Designing a minibinder against a metallo-hydrolase

A histidine sits on a strand of this target, beside a patch of phenylalanine, leucine, isoleucine and valine, so a binder has to deal with a polar ring and an oily surface side by side. The target is an MBL fold metallo-hydrolase from Alteromonadales, possibly just one domain of it, and the binder has 67 residues. Every structure and binding effect here is computed rather than measured.

Target: MIVGLFCTHVNAQSQSLELEAVSVSKNVYSVTSPFYGRPTVENKGWNSNSHFIVTTQGVLVFDTGSSEHIGNAIIAAVKRVTEQPIRWVVNSHSHADHWLGNAAFAKLGAELISTSLSAETMKSDGSVDVKAFFNMTKGATGESTLAIPTSTSPYFW

Starting binder: SDEEAIRKFARVIFRTQIPRDVEDEEERKEIFRSMLYIFRFVFREILGTDISLEELMSFMEELLERQ

This is the structural model for those sequences.
């Protein structure tokens, strides 16, 4: 009758798509992954960090993970802490594990923002990356729709 | 205020998203530079404020020194 308390800490596998937003300061949150490296069967594509800020004009999300599933999980984490609408997504660079969740946010009408160099690389590599992550996770990342930032900084990488 | 929140957010991003495990120094510099340009765009979009890259660099150097 005793050991059930420790199961709640280990039950993260069935709940790997329920991400926790941790407050770093007022209105600033991090959604950190305990996993490093590539998408795997174990991490189901949750292998990078995301962050968000709540402003009076809405929420800005920084990076969206490895799949639309991860993007939806980040959206749920935002909604657990604020009723403000998600208005912007910023992608730090073109590595696939930072932006393949973008489509979840685009479906909410969020503006997607990156450098123009990142956006061009996403256009070039995105379809291959979706397939690669699908294989690495044995399907857990699904078939994410590509959503390439259209609000771009003109500055070179 | 929104400005205070954005400045704290930048601090979090530059402290945690600077890729310490990227071994190539030139790649790290390029990622850092990309983040500076992106935050200049974010300041404009959210605050309606133009901030020069020089001003943003000075702000970020101050943030990194306060570690």

The histidine is target His51. In the starting model, Phe9, Val12, Ile13, Thr16 and Gln17 of the binder's first helix gather around it, while the second helix rests on target Leu60, Trp88, Val90 and Ile113. Each round makes substitutions in the binder and compares the result with the template, the best design so far.

What does Glu30→Gln do in round 1?

Prediction: Binding is essentially unchanged. Glu30, on the second helix, has no steady target contact, and the neutral amide only grazes target Leu117. Binder Gln17 gains a hydrogen bond to target His98, but with no evident benefit. The template stays.

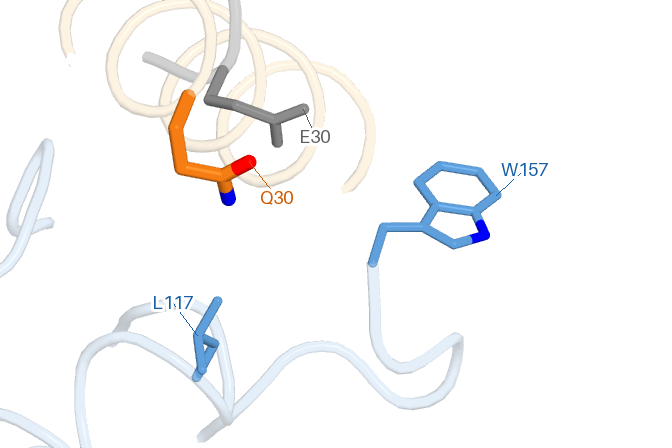
Glu30→Gln near target Leu117 and Trp157, with the old side chain gray, the new one orange and target residues blue. Dashes in these pictures mark polar contacts in a single prediction; the text follows the consensus of the predictions, so the two can differ.

How does Phe9→Met fare in round 2, in the middle of the first helix's binding face?

Prediction: The complex is about as stable as before, and Phe9 remains. Its ring packs against target Val28, His51, Phe52, Ile53, Leu60 and Phe62. Methionine loses Leu60 and Phe62 but holds the rest, while small contacts shift elsewhere. A flexible hydrophobic chain seems an adequate substitute for the ring.

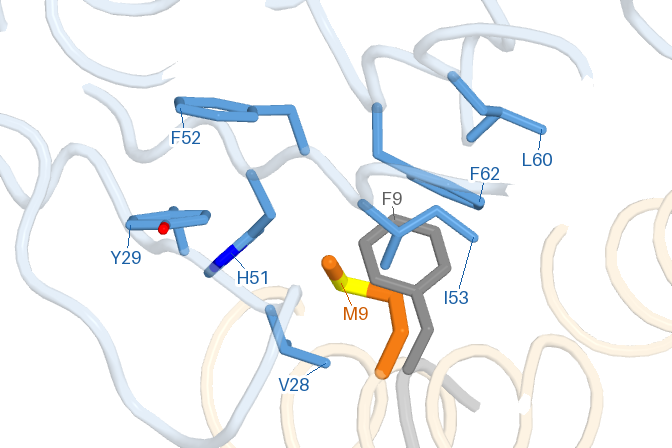
Phe9→Met among target Val28, His51, Phe52, Ile53, Leu60 and Phe62.

Round 3 alters both helices: what follows from Ile6→Phe/Ile46→Val?

Prediction: The pair makes little difference to binding and is not kept. Phe6 lies against target Ile53, as isoleucine does. Val46 still meets target Trp88, though the backbone hydrogen bond to target Gln57 disappears. Both positions remain hydrophobic, which may be why the size changes are tolerated.

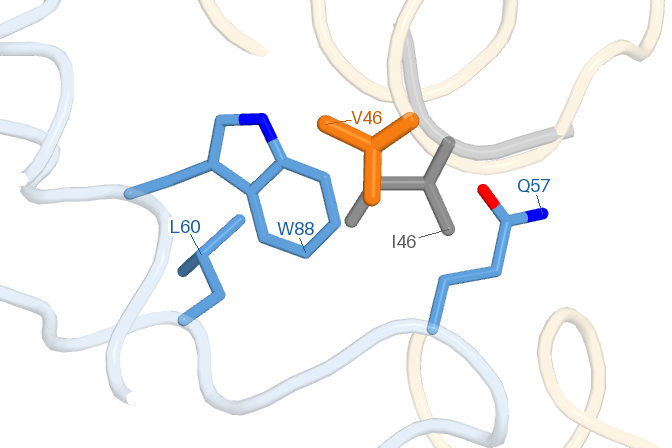
Ile46→Val near target Gln57, Leu60 and Trp88.

What happens in round 4, with Ala5→Glu/Ser34→Glu?

Prediction: These substitutions stabilize the complex, and the design becomes the template. On the first helix, Ala5 merely packs against target Ile53, whereas Glu5 hydrogen-bonds to target Ser25 and the backbone of Lys26 and Asn27. On the second, Ser34 only brushes target Ser92, Thr115 and Trp157. Glu34 hydrogen-bonds to target Thr115 and Ser118, including the latter's backbone, and lies against His93 and Tyr155.

A long side chain ending in a carboxylate can reach hydroxyl and backbone NH donors that a short one misses. That plausibly explains the gain, although neither glutamate can be credited separately.

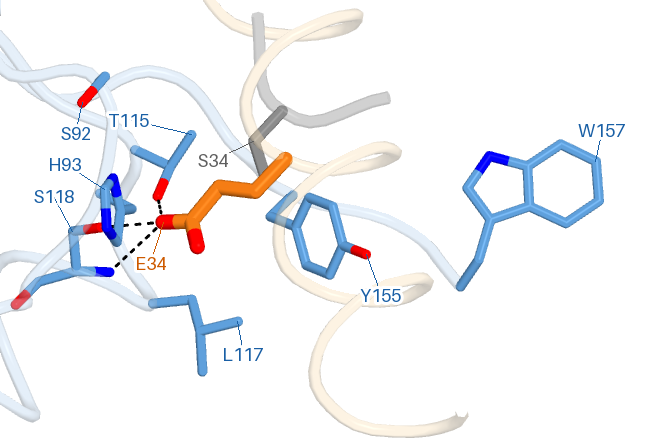
Ser34→Glu with target His93, Thr115, Ser118 and Tyr155.

Round 5 puts charges on the second helix. What is the effect of Phe39→Arg/Val42→Glu?

Prediction: The pair severely destabilizes the complex and is dropped. In the template, Phe39 rests on target Phe62 and Val42 on target Val90. The variant cannot be placed reliably on the target, so its contacts are unknown. The likely cause is the cost of stripping water from charged groups against a nonpolar surface, but the blame cannot be divided between them.

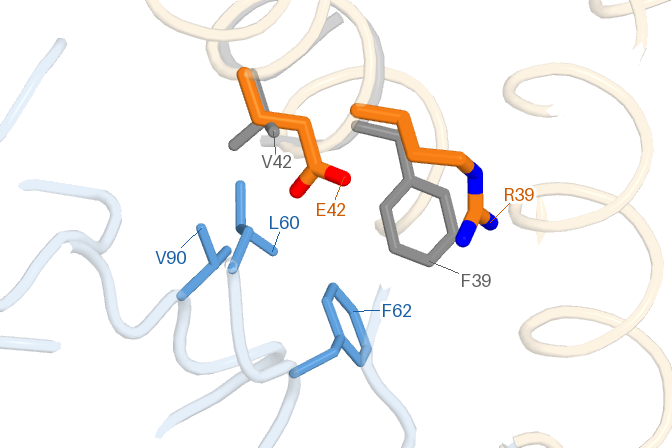
Phe39→Arg/Val42→Glu near target Leu60, Phe62 and Val90.

What does exchanging one ring for another, Tyr37→His, do in round 6?

Prediction: Binding holds roughly level, and the template stands. Tyr37, on the second helix, packs along the target's terminal Tyr155, Phe156 and Trp157 and hydrogen-bonds to the Phe156 backbone. The smaller histidine retains Tyr155 and bonds instead to target Ser153 and the Pro154 backbone. The new polar contacts may offset the lost packing.

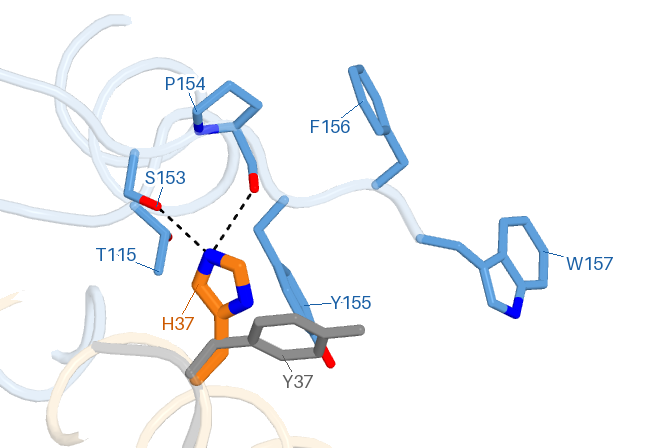
Tyr37→His beside target Ser153, Pro154, Tyr155, Phe156 and Trp157.

And if round 7 combines the two substitutions Thr16→Asp/Tyr37→His?

Prediction: There is no appreciable change in stability, and neither is adopted. His37 behaves as in round 6. On the first helix, Asp16 still touches target His51 but lacks threonine's hydrogen bond to it, while neighbouring Gln17 gains one to target His98. The Thr16 bond therefore looks dispensable, or readily compensated.

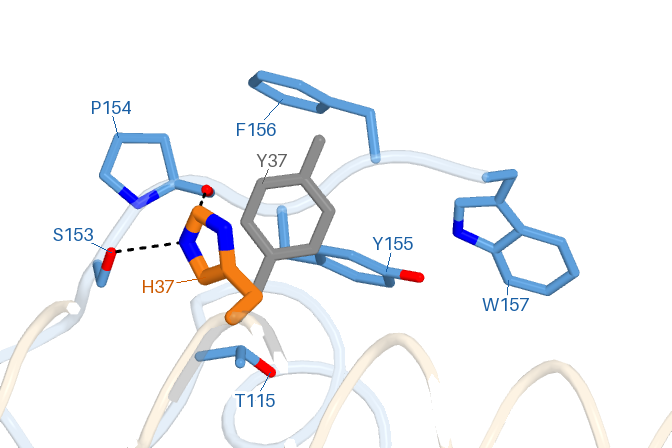
Tyr37→His with target Ser153 and the terminal stretch through Trp157.

Where does Thr16→Asp/Arg33→His lead in round 8?

Prediction: Binding is about as strong as the template's, which remains in place. Asp16 again gives up the hydrogen bond to target His51, and Gln17 again reaches target His98. On the second helix, histidine leans on target Tyr155 just as Arg33 does, suggesting that this contact does not need arginine's charge.

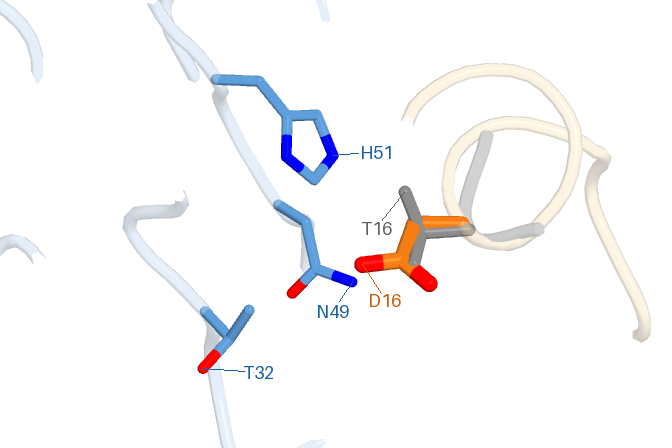
Thr16→Asp near target Thr32, Asn49 and His51.

How does the complex respond to Glu5→Leu/Met35→Gln in round 9?

Prediction: The pair weakens binding and is discarded. Leu5 packs against target Asn27, Ile53 and Thr55, but its hydrocarbon side chain cannot replace glutamate's hydrogen bonds to the Ser25 to Asn27 turn. Gln35, on the second helix, keeps methionine's contact with target Ser92 while making the position more polar. Binder Phe9 also loses target Val28, and Leu47 loses target Leu60. The missing hydrogen bonds are a reasonable suspect, but either substitution could be responsible.

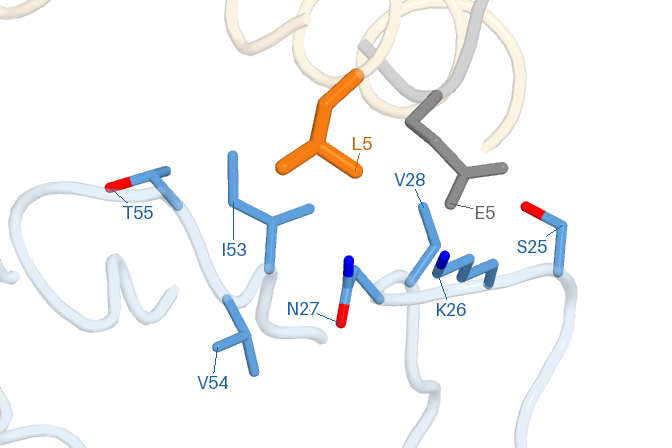
Glu5→Leu near target Ser25, Lys26, Asn27, Ile53 and Thr55.

What comes of Ile13→Thr in round 10, right beside the target histidine?

Prediction: This substitution improves binding, and Thr13 joins Glu5 and Glu34 in the template. Threonine packs against target His51 and Phe62, just as isoleucine does, and shows no hydrogen bond of its own to the target. The gains appear around it: binder Phe9 meets target Phe62, Gln17 bonds to target His98, and Pro19 settles on target His93.

Perhaps a smaller, still branched side chain lets the helix seat better. The His98 bond alone is an unlikely explanation, since it also appears in rounds with no benefit.

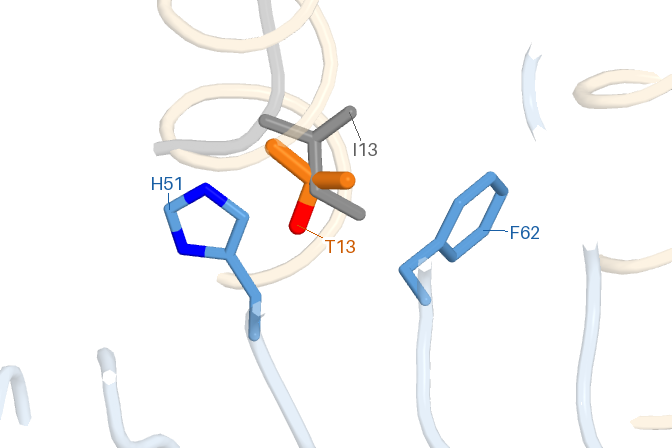
Ile13→Thr against target His51 and Phe62.

Round 11 reverses a charge on the second helix. What does Glu45→Lys bring?

Prediction: It impairs binding, so Glu45 stays. The glutamate has no steady target contact, whereas lysine forms a salt bridge with target Glu111 and touches Ile113. However, binder Val42 loses target Val90, and Leu47 loses target Ile53 and Leu60, despite some added contacts on the first helix. An exposed salt bridge competes with water and may not repay that loss of hydrophobic packing.

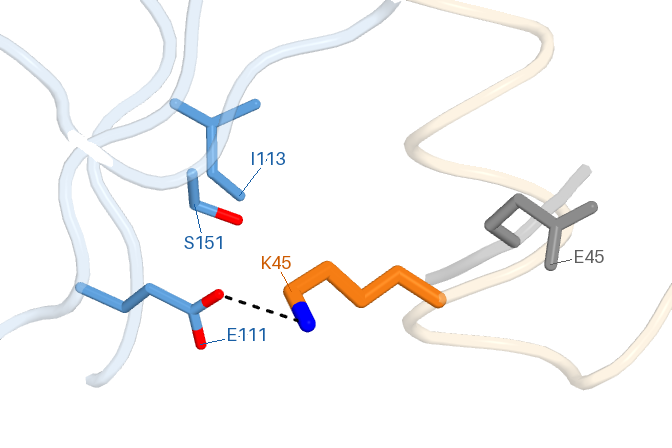
Glu45→Lys near target Glu111, Ile113 and Ser151.

How does Tyr37→His behave in round 12, with Thr13 now present?

Prediction: Once more stability scarcely moves, and tyrosine is retained. Of its aromatic partners, target Tyr155, Phe156 and Trp157, histidine keeps only Trp157, and binder Phe41 loses target Ile113. No new hydrogen bonds compensate this time, which suggests that broad packing on the target's tail contributes little.

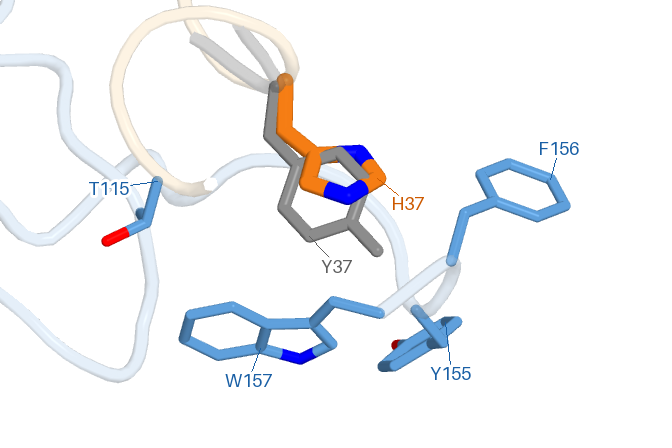
Tyr37→His beside target Tyr155, Phe156 and Trp157.

What about Asp21→Glu/Arg33→His in round 13?

Prediction: Together they destabilize the complex and are set aside. Neither original residue steadily touches the target in this template. Glu21, in the loop after the first helix, skims target Gly37, and His33 packs against target Trp157. Meanwhile binder Ile38 loses target Val90, and Phe41 loses target Ile113, so a shift of the second helix may be the cost. His33 is tolerated in round 8, but the different template and partner substitution prevent us from blaming Glu21.

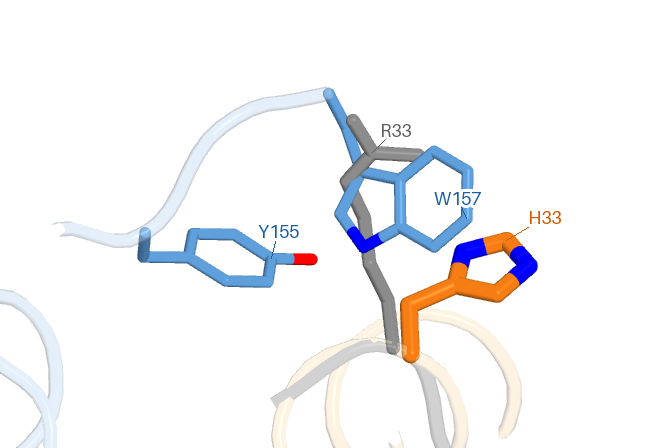
Arg33→His near target Tyr155 and Trp157.

What does removing a single carbon, with Ile31→Val, do in round 14?

Prediction: Binding is neither clearly stronger nor weaker, and Ile31 stays. Early in the second helix, isoleucine spans target His93 and His95, while valine reaches only His93. Binder Pro19 loses target His93, and Glu34 loses its hydrogen bonds to target Thr115 and the Ser118 backbone. That is a reason for caution in crediting those particular bonds for round 4.

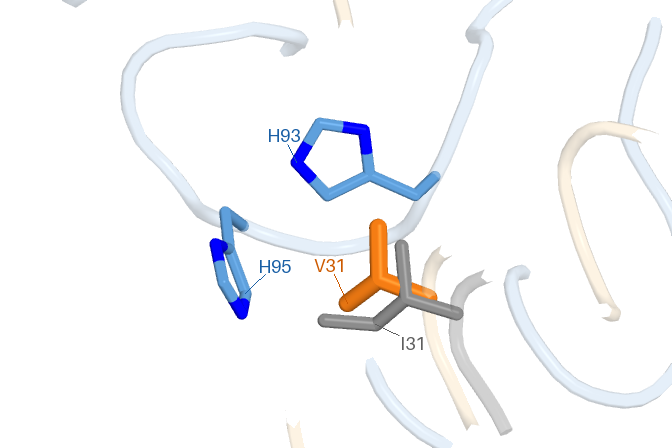
Ile31→Val against target His93 and His95.

In round 15, what results from Arg20→His/Glu30→Arg?

Prediction: The complex is no more or less stable to any clear degree, and the template holds. Arg20 in the loop only grazes target Tyr36, as Glu30 does target Leu117. Neither replacement makes a steady contact, and binder Phe41 again loses target Ile113. With acid, amide and base all tolerated, position 30 appears peripheral.

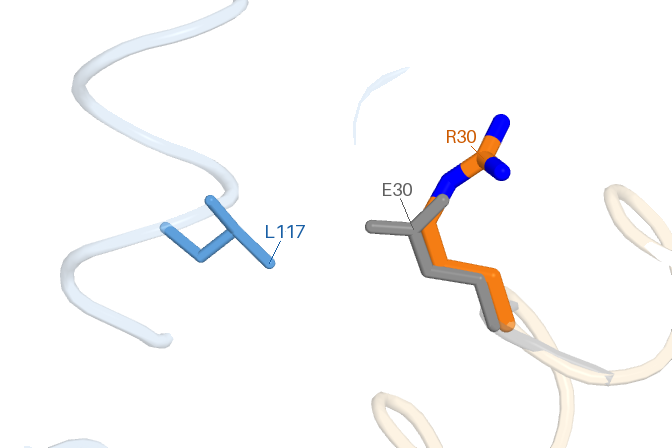
Glu30→Arg near target Leu117.

What is the outcome of Arg40→Leu, on the second helix, in round 16?

Prediction: Binding is greatly weakened, and Arg40 remains. The arginine has no steady target contact, and leucine just brushes target Tyr155. Binder Leu47 loses target Ile53 while Gln17 gains target Phe62, but such small shifts do not explain so large an effect. Arginine may support the binder's own fold or its overall charge balance.

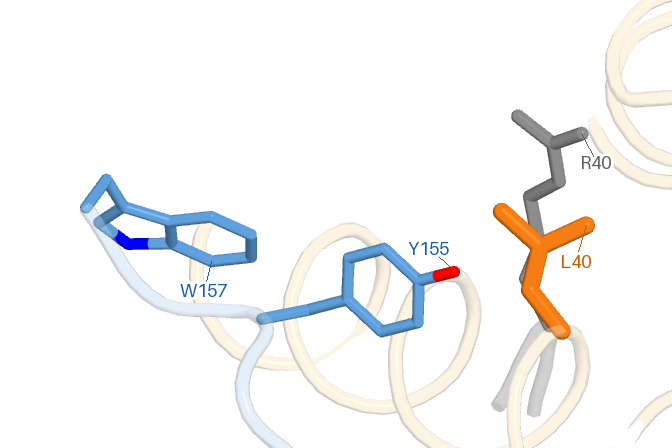
Arg40→Leu near target Tyr155 and Trp157.

Round 17 swaps one hydrophobic residue for another. How does Met35→Ile fare?

Prediction: It impairs binding and is not taken up. Both side chains touch target Ser92, but with isoleucine, binder Ile38 loses target Val90, although Gln17 gains target Phe62. Branching close to the backbone may crowd a place that flexible methionine fits. Glutamine, in round 9, is unbranched there but polar, so both shape and hydrophobicity could matter.

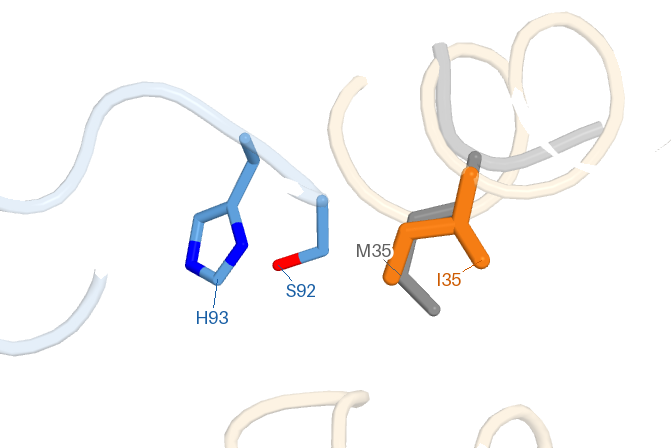
Met35→Ile beside target Ser92 and His93.

The best design overall is that of round 10, carrying Ala5→Glu/Ile13→Thr/Ser34→Glu. It is predicted to bind far more strongly than the starting design, with a confidently modelled interface.

Final binder: SDEEEIRKFARVTFRTQIPRDVEDEEERKEIFREMLYIFRFVFREILGTDISLEELMSFMEELLERQ

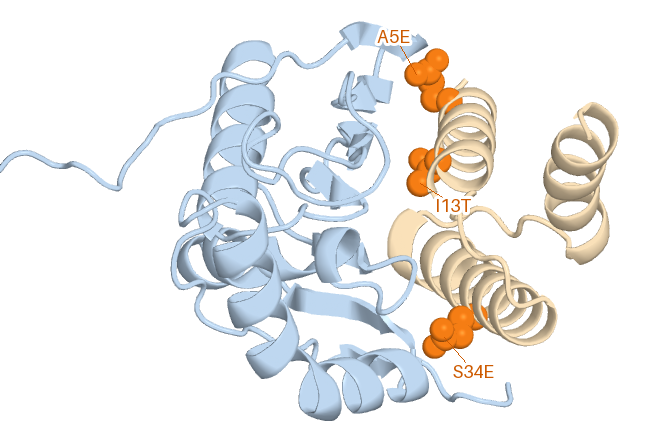
The final complex, with the target pale blue, the binder pale orange and side chains that differ from the start as orange spheres.

What does this target want from a binder? The predictions favor a hydrophobic centre with polar anchors around it. Binder Phe9, for which methionine can stand in, covers the patch around target Ile53 and Phe62. Phe39, Val42, Phe43, Ile46 and Leu47 extend that nonpolar face over target Leu60, Trp88 and Val90. At target His51, the models prefer threonine to isoleucine at binder position 13, with Gln17 hydrogen-bonding to target Asn49, His51, Asp63 and His98. They favor glutamates at binder positions 5 and 34 as a pair, facing the target's Ser25 turn and its Thr115 and Ser118. Met35 and Arg40 are best kept, while binder positions 16, 30, 31 and 37 tolerate the alternatives tried.

The predictions argue against charging positions 39 and 42 together, against gaining a peripheral contact such as the Lys45 salt bridge at the expense of central packing, and against assuming that a residue is free to change because it does not touch the target.